# A minibinder against a bacterial SpoU-type methyltransferase

The target is a bacterial tRNA/rRNA methyltransferase SpoU type domain-containing protein, or possibly one domain of it.

Target sequence: MPIAILLHNIRSAHNVGSIFRTADAAGVAKIYLCGYTPVPIDRFGRPQKEIAKTALGAERSLPWEYFKSPVPLISKLSAGGGSSSGGKKQKWGIVGVEQDRRSRDYRKYRVKAPTLFIFGNEVRGLSHELRAKCDVLIEIPMHGKKESLNVSVAAGIVLFQMLANSH

Starting minibinder, 77 residues: QITIPAKELRDIYEEAGKDADNLNEILDVLFQALLELNKGGEVELSYDAETDKVTVSLTDKSITAEQIKEYFEKQLQ

The site has two main parts. An exposed edge of the target, from Trp64 to Lys68, pairs with the binder's second strand. Beside it, a target loop stretch from Tyr36 to Gly45 meets the binder's first two helices and the loop between them.

The structures and all effects on binding are computed predictions, not measurements. Each variant is built on and compared with the template, the best design so far, and its changes carry forward only if it becomes the new template.

## The paired strands

Ser46Ile, in the binder's second strand, is expected to reduce affinity greatly. The serine lies against target Phe67, and with isoleucine the binder can no longer be placed reliably. A branched side chain may crowd the pairing, though there are no new contacts to confirm that.

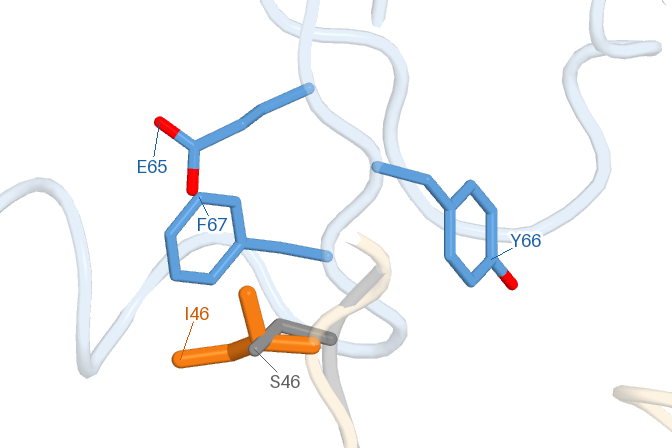
Ser46Ile laid onto the template's pose, with the old side chain gray, the new one orange, and target Glu65, Tyr66 and Phe67 blue. Each close-up shows one of several predicted models, with close polar atoms joined by dashes; the text counts only contacts that most of the models share.

Phe31Trp in the second helix, together with Tyr47Phe in the strand, is expected to leave affinity about the same. Trp31 still leans on target Lys68. Phe47 keeps the tyrosine's packing against target Ile41, Trp64 and Tyr66 and its backbone hydrogen bond to Tyr66, so the hydroxyl looks dispensable.

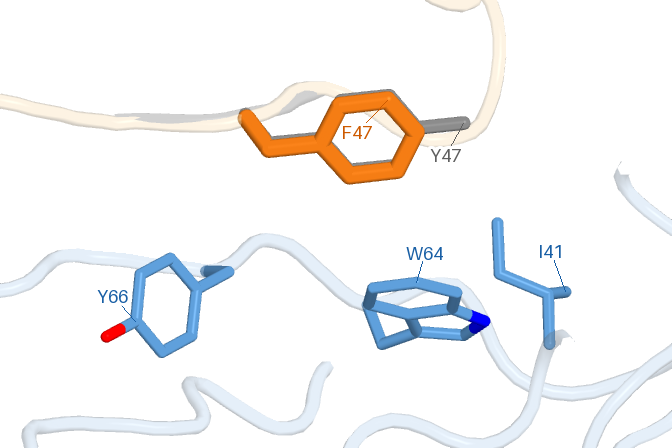
Tyr47Phe with target Ile41, Trp64 and Tyr66.

## The second helix and the loop before it

In the binder's loop, Ala20Leu is expected to hurt. Alanine sits against target Arg43, whereas leucine makes a backbone hydrogen bond to it instead, and binder Leu23 gains a contact with target Val39. The larger side chain finds no packing of its own, which suggests that a small one fits better.

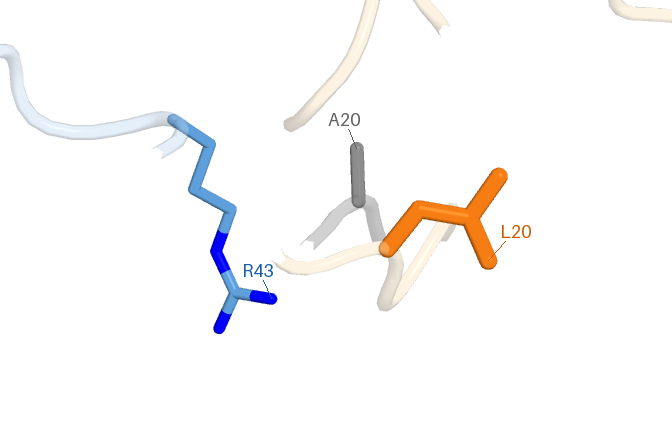
Ala20Leu beside target Arg43.

Combining Phe31Asp and Leu35Lys in the second helix is expected to reduce affinity. Asp31 touches target Lys68, as the phenylalanine does, but forms no salt bridge, and position 35 has no lasting target contact either way. Losing two hydrophobic side chains might unsettle the helix, but the contacts do not show which change is responsible.

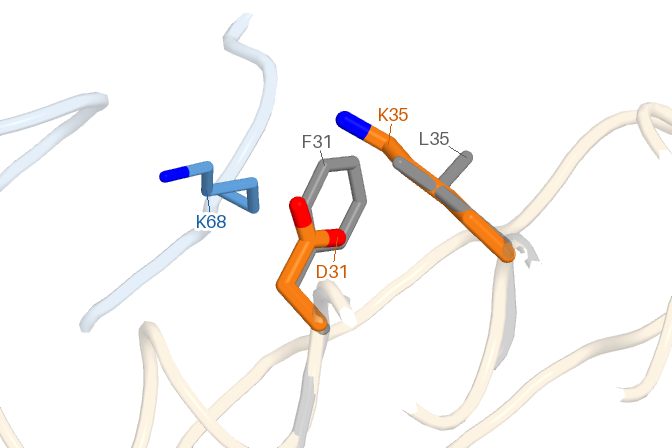
Phe31Asp and Leu35Lys with target Lys68.

Asp28Ser, on the same helix, is expected to hurt badly. The aspartate forms a salt bridge with target Lys68, and the variant has no dependable bound arrangement. Serine is shorter and uncharged, so the likely cause is the loss of a charge pair that ties the helix to the target's edge.

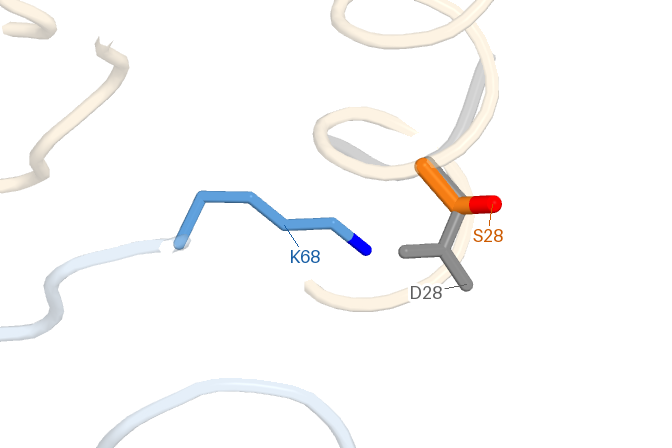
Asp28Ser laid onto the template's pose, next to target Lys68.

Leu23Phe, at the start of that helix, is expected to enhance affinity greatly. Leucine touches target Ile41 and shares a backbone hydrogen bond with it; phenylalanine keeps both interactions and also covers target Val39. Elsewhere, the backbones of binder Ala20 and Ala49 gain hydrogen bonds to target Arg43 and Trp64, respectively. The broad ring probably fills this hydrophobic patch better and helps seat the whole binder. This variant becomes the template.

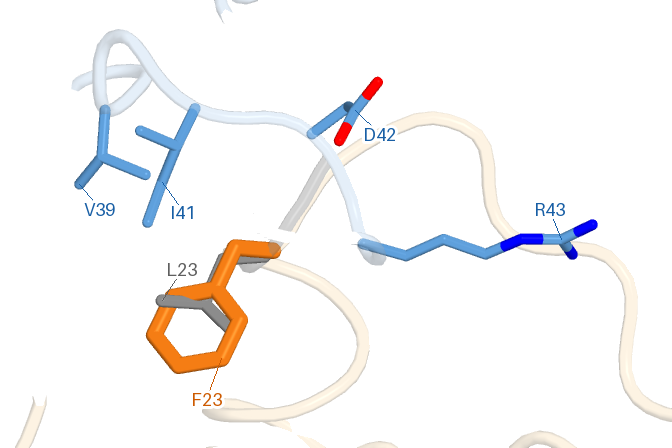
Leu23Phe with target Val39, Ile41, Asp42 and Arg43.

Asn24Ser with Leu45Asp is expected to reduce affinity sharply. In the template, Asn24 hydrogen-bonds to the backbone of target Thr37 and Val39 and rests against Pro38 and Val39, while binder Leu45 pairs its backbone with target Lys68. The variant cannot be positioned with confidence. Aspartate is a poor strand former and may disturb the pairing, but the two changes cannot be separated.

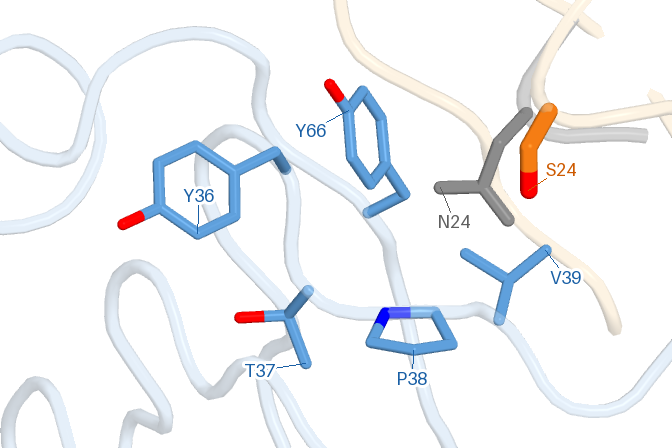
Asn24Ser laid onto the template's pose, with target Tyr36, Thr37, Pro38, Val39 and Tyr66.

## Around target Arg43 and Glu65

In the first helix, Arg10Tyr is expected to hurt a great deal. Arginine lies against target Arg43 and Phe44, and tyrosine adds Gly45 to these. Farther away, binder Asp21 gains a hydrogen bond to target Gln48, and binder Asn22 takes over from Asn24 in packing on target Pro38 and hydrogen-bonding to target Val39. Binder Ala49 also loses its backbone bond to target Trp64. The rigid ring may displace the binder where a flexible arginine adapts.

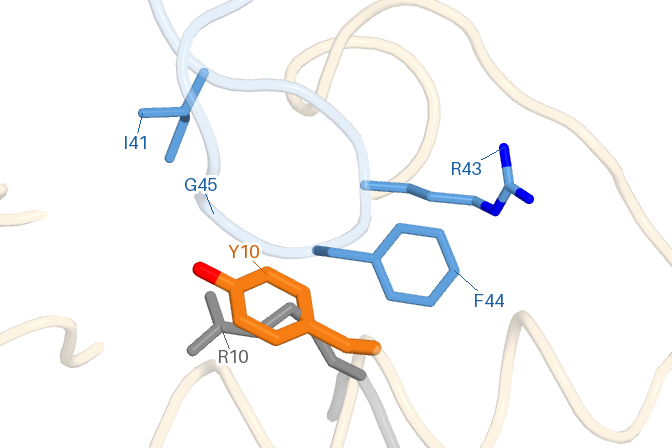
Arg10Tyr with target Ile41, Arg43, Phe44 and Gly45.

Little difference in affinity is expected from Phe31Val with Asp48His. Val31 still touches target Lys68, so that contact needs no ring. Asp48 sits close to the like charge of target Glu65, and histidine replaces this repulsion with a hydrogen bond. Binder Leu45 also reaches target Tyr66, but the backbone bond from binder Ala49 to target Trp64 disappears, perhaps cancelling any gain.

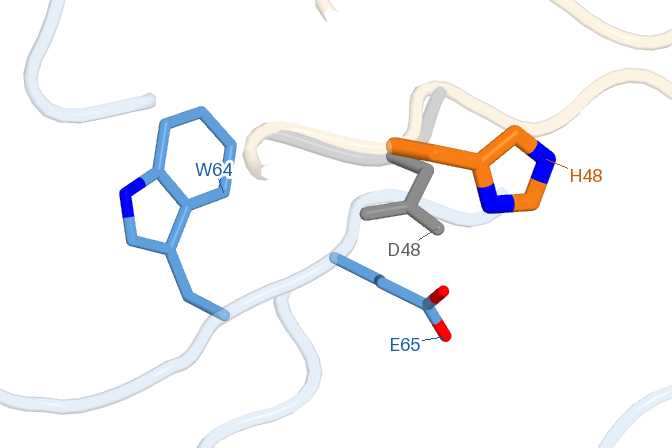
Asp48His beside target Trp64 and Glu65.

Asp19Trp and Ala20Tyr together are expected to reduce affinity severely. Asp19 forms a salt bridge with target Arg43, which the tryptophan only grazes, while position 20 keeps its backbone hydrogen bond to that arginine. Both the lost charge and the added bulk in the loop could contribute.

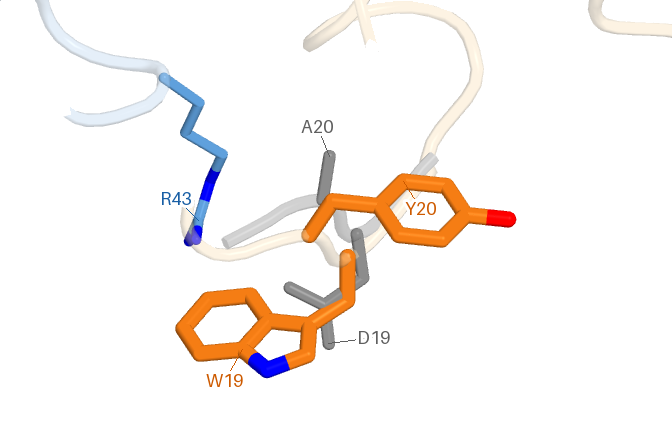
Asp19Trp and Ala20Tyr around target Arg43.

Asp19Gly, paired with Glu44Pro in the strand, is expected to hurt. The salt bridge to target Arg43 gives way to backbone hydrogen bonds from binder Gly19 and Asp21. Pro44 touches target Pro72 just as the glutamate does. Backbone bonds may be a poor substitute for the charge pair, although proline could also strain the strand.

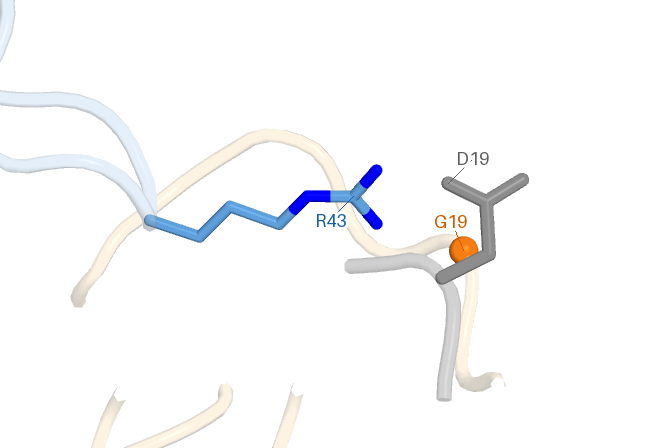
Asp19Gly beside target Arg43.

## Between the target's strand and loop

Tyr47Lys is expected to reduce affinity greatly. The tyrosine spans target Ile41 and Trp64, linking the two parts of the site, while its backbone pairs with target Tyr66. With lysine, no convincing complex emerges, plausibly because a flexible, charged chain suits this hydrophobic surface poorly.

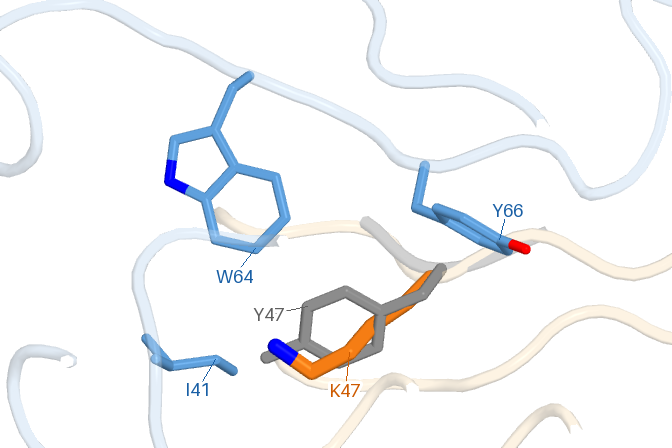
Tyr47Lys laid onto the template's pose, with target Ile41, Trp64 and Tyr66.

Asn24Phe with Asp48Arg is expected neither to help nor to hurt appreciably. Phe24 gives up the asparagine's hydrogen bonds to target Thr37 and Val39 and lies against Tyr36 and Tyr66, while binder Asn22 takes over the bond to Val39. Arg48 forms a salt bridge with target Glu65 but approaches the positive charge of target Lys30. Each position appears to trade one advantage for another.

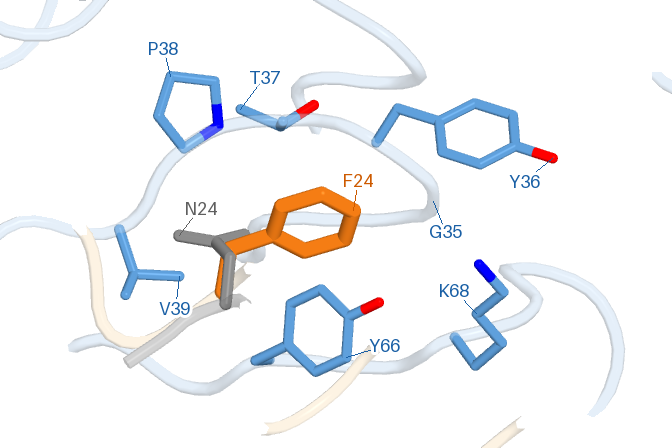
Asn24Phe with target Gly35 through Val39, Tyr66 and Lys68.

Phe23Arg with Leu45Asp is expected to hurt severely. Charges replace both the ring covering target Val39 and Ile41 and the strand residue paired with target Lys68, and the binder's placement becomes uncertain. Either change could be enough. Both variants containing Leu45Asp fare this way, which casts suspicion on it without isolating it.

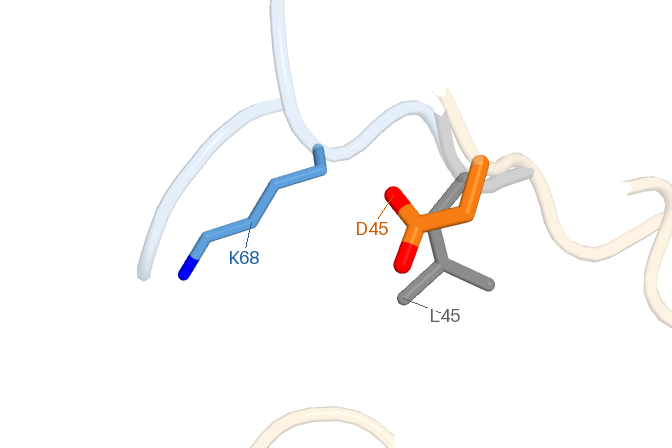
Leu45Asp laid onto the template's pose, beside target Lys68.

Tyr47Leu is expected to reduce affinity. Leucine keeps the backbone bond to target Tyr66 and touches Trp64 and Tyr66, but does not reach Ile41. Binder Phe23 also loses target Val39, and binder Ala49 loses its bond to target Trp64. Since leucine costs less than lysine and phenylalanine appears tolerated, this position seems to need the reach of a ring as well as hydrophobicity.

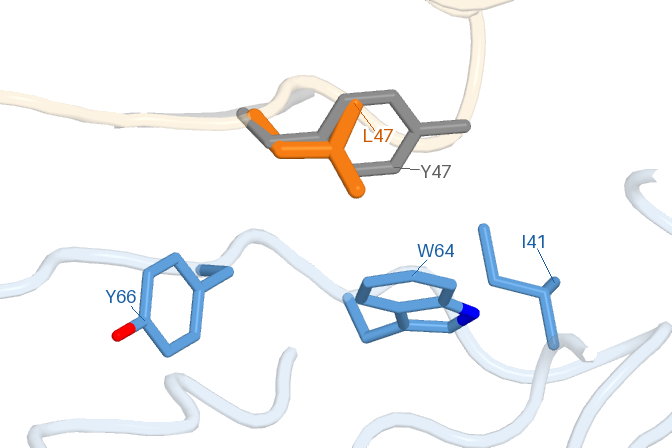
Tyr47Leu with target Ile41, Trp64 and Tyr66.

Asn24Val with Ala49Gly is expected to enhance affinity. Valine exchanges the asparagine's hydrogen bonds for nonpolar contact with target Tyr36, Val39 and Tyr66. Gly49, just past the strand, loses alanine's packing on target Trp64 but keeps the backbone bond. Binder Arg10, Asp21 and Asn22 gain contacts with target Gly45, Gln48 and Pro38, respectively. A compact hydrophobic group may suit the space by the tyrosines, and glycine may ease the turn, but neither can be credited alone. This variant becomes the template.

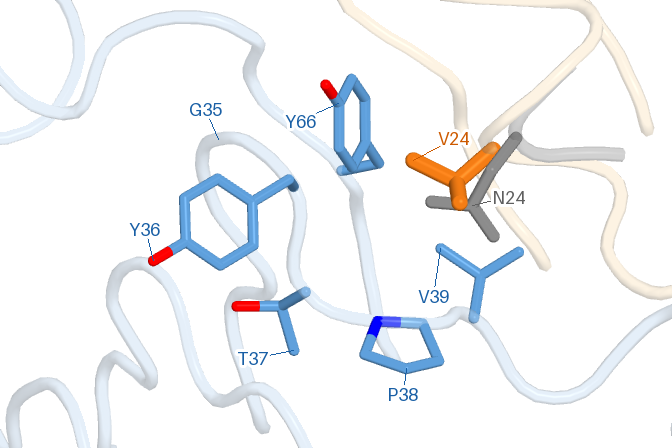
Asn24Val with target Gly35 through Val39 and Tyr66.

With Ile26Val and Asp48Asn, affinity is expected to stay much the same. Val26 keeps the isoleucine's contact with target Arg43, and Asn48 stays against target Glu65 without the charge repulsion. Binder Tyr13 and Glu50 pick up target Arg43 and Pro63, respectively, while binder Asp21 loses its bond to target Gln48. Once again, removing the negative charge at position 48 brings no evident benefit.

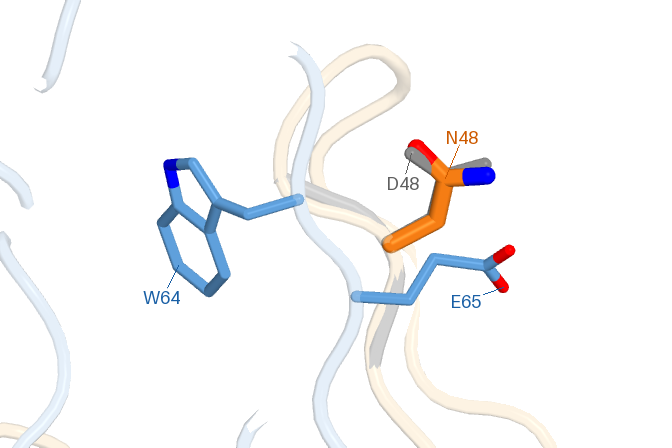
Asp48Asn beside target Trp64 and Glu65.

## The whole interface

The best design carries Leu23Phe, Asn24Val and Ala49Gly, and is predicted to bind far better than the starting one.

Final sequence: QITIPAKELRDIYEEAGKDADNFVEILDVLFQALLELNKGGEVELSYDGETDKVTVSLTDKSITAEQIKEYFEKQLQ

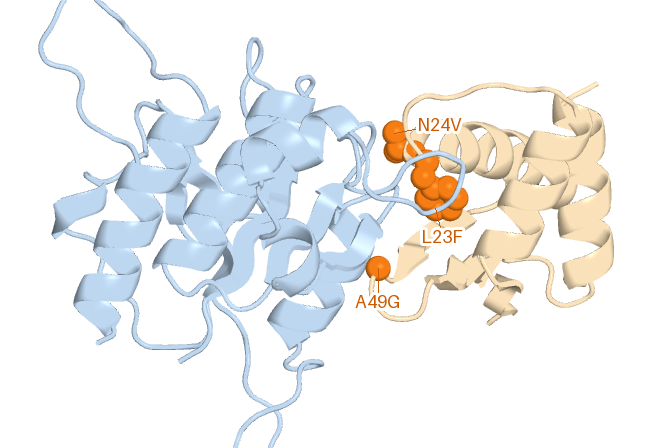
The final complex, with the target pale blue, the binder pale orange and the side chains that differ from the start as orange spheres.

The predictions favor a binder that pairs its backbone at positions 45, 47 and 49 with target Lys68, Tyr66 and Trp64, and covers the hydrophobic surface alongside. The clearest preferences are phenylalanine at 23, over target Val39 and Ile41, and an aromatic ring at 47, between target Ile41 and Trp64. Valine at 24 and glycine at 49 are favored as a pair.

Around that center, they favor Asp28 opposite target Lys68, Arg10 against target Arg43 and Phe44, and, on evidence from paired changes only, Asp19 opposite target Arg43. Positions 20 and 46 seem best kept small. Position 31 appears to accept hydrophobic side chains of different sizes, and 48 several polar or charged ones.

The changes to avoid are those that remove either salt bridge, add bulk at 20 or 46, put tyrosine at 10, or take the ring from 47. Charges at 23 and 45, or at 31 and 35 together, also look unfavorable, though none is tested alone.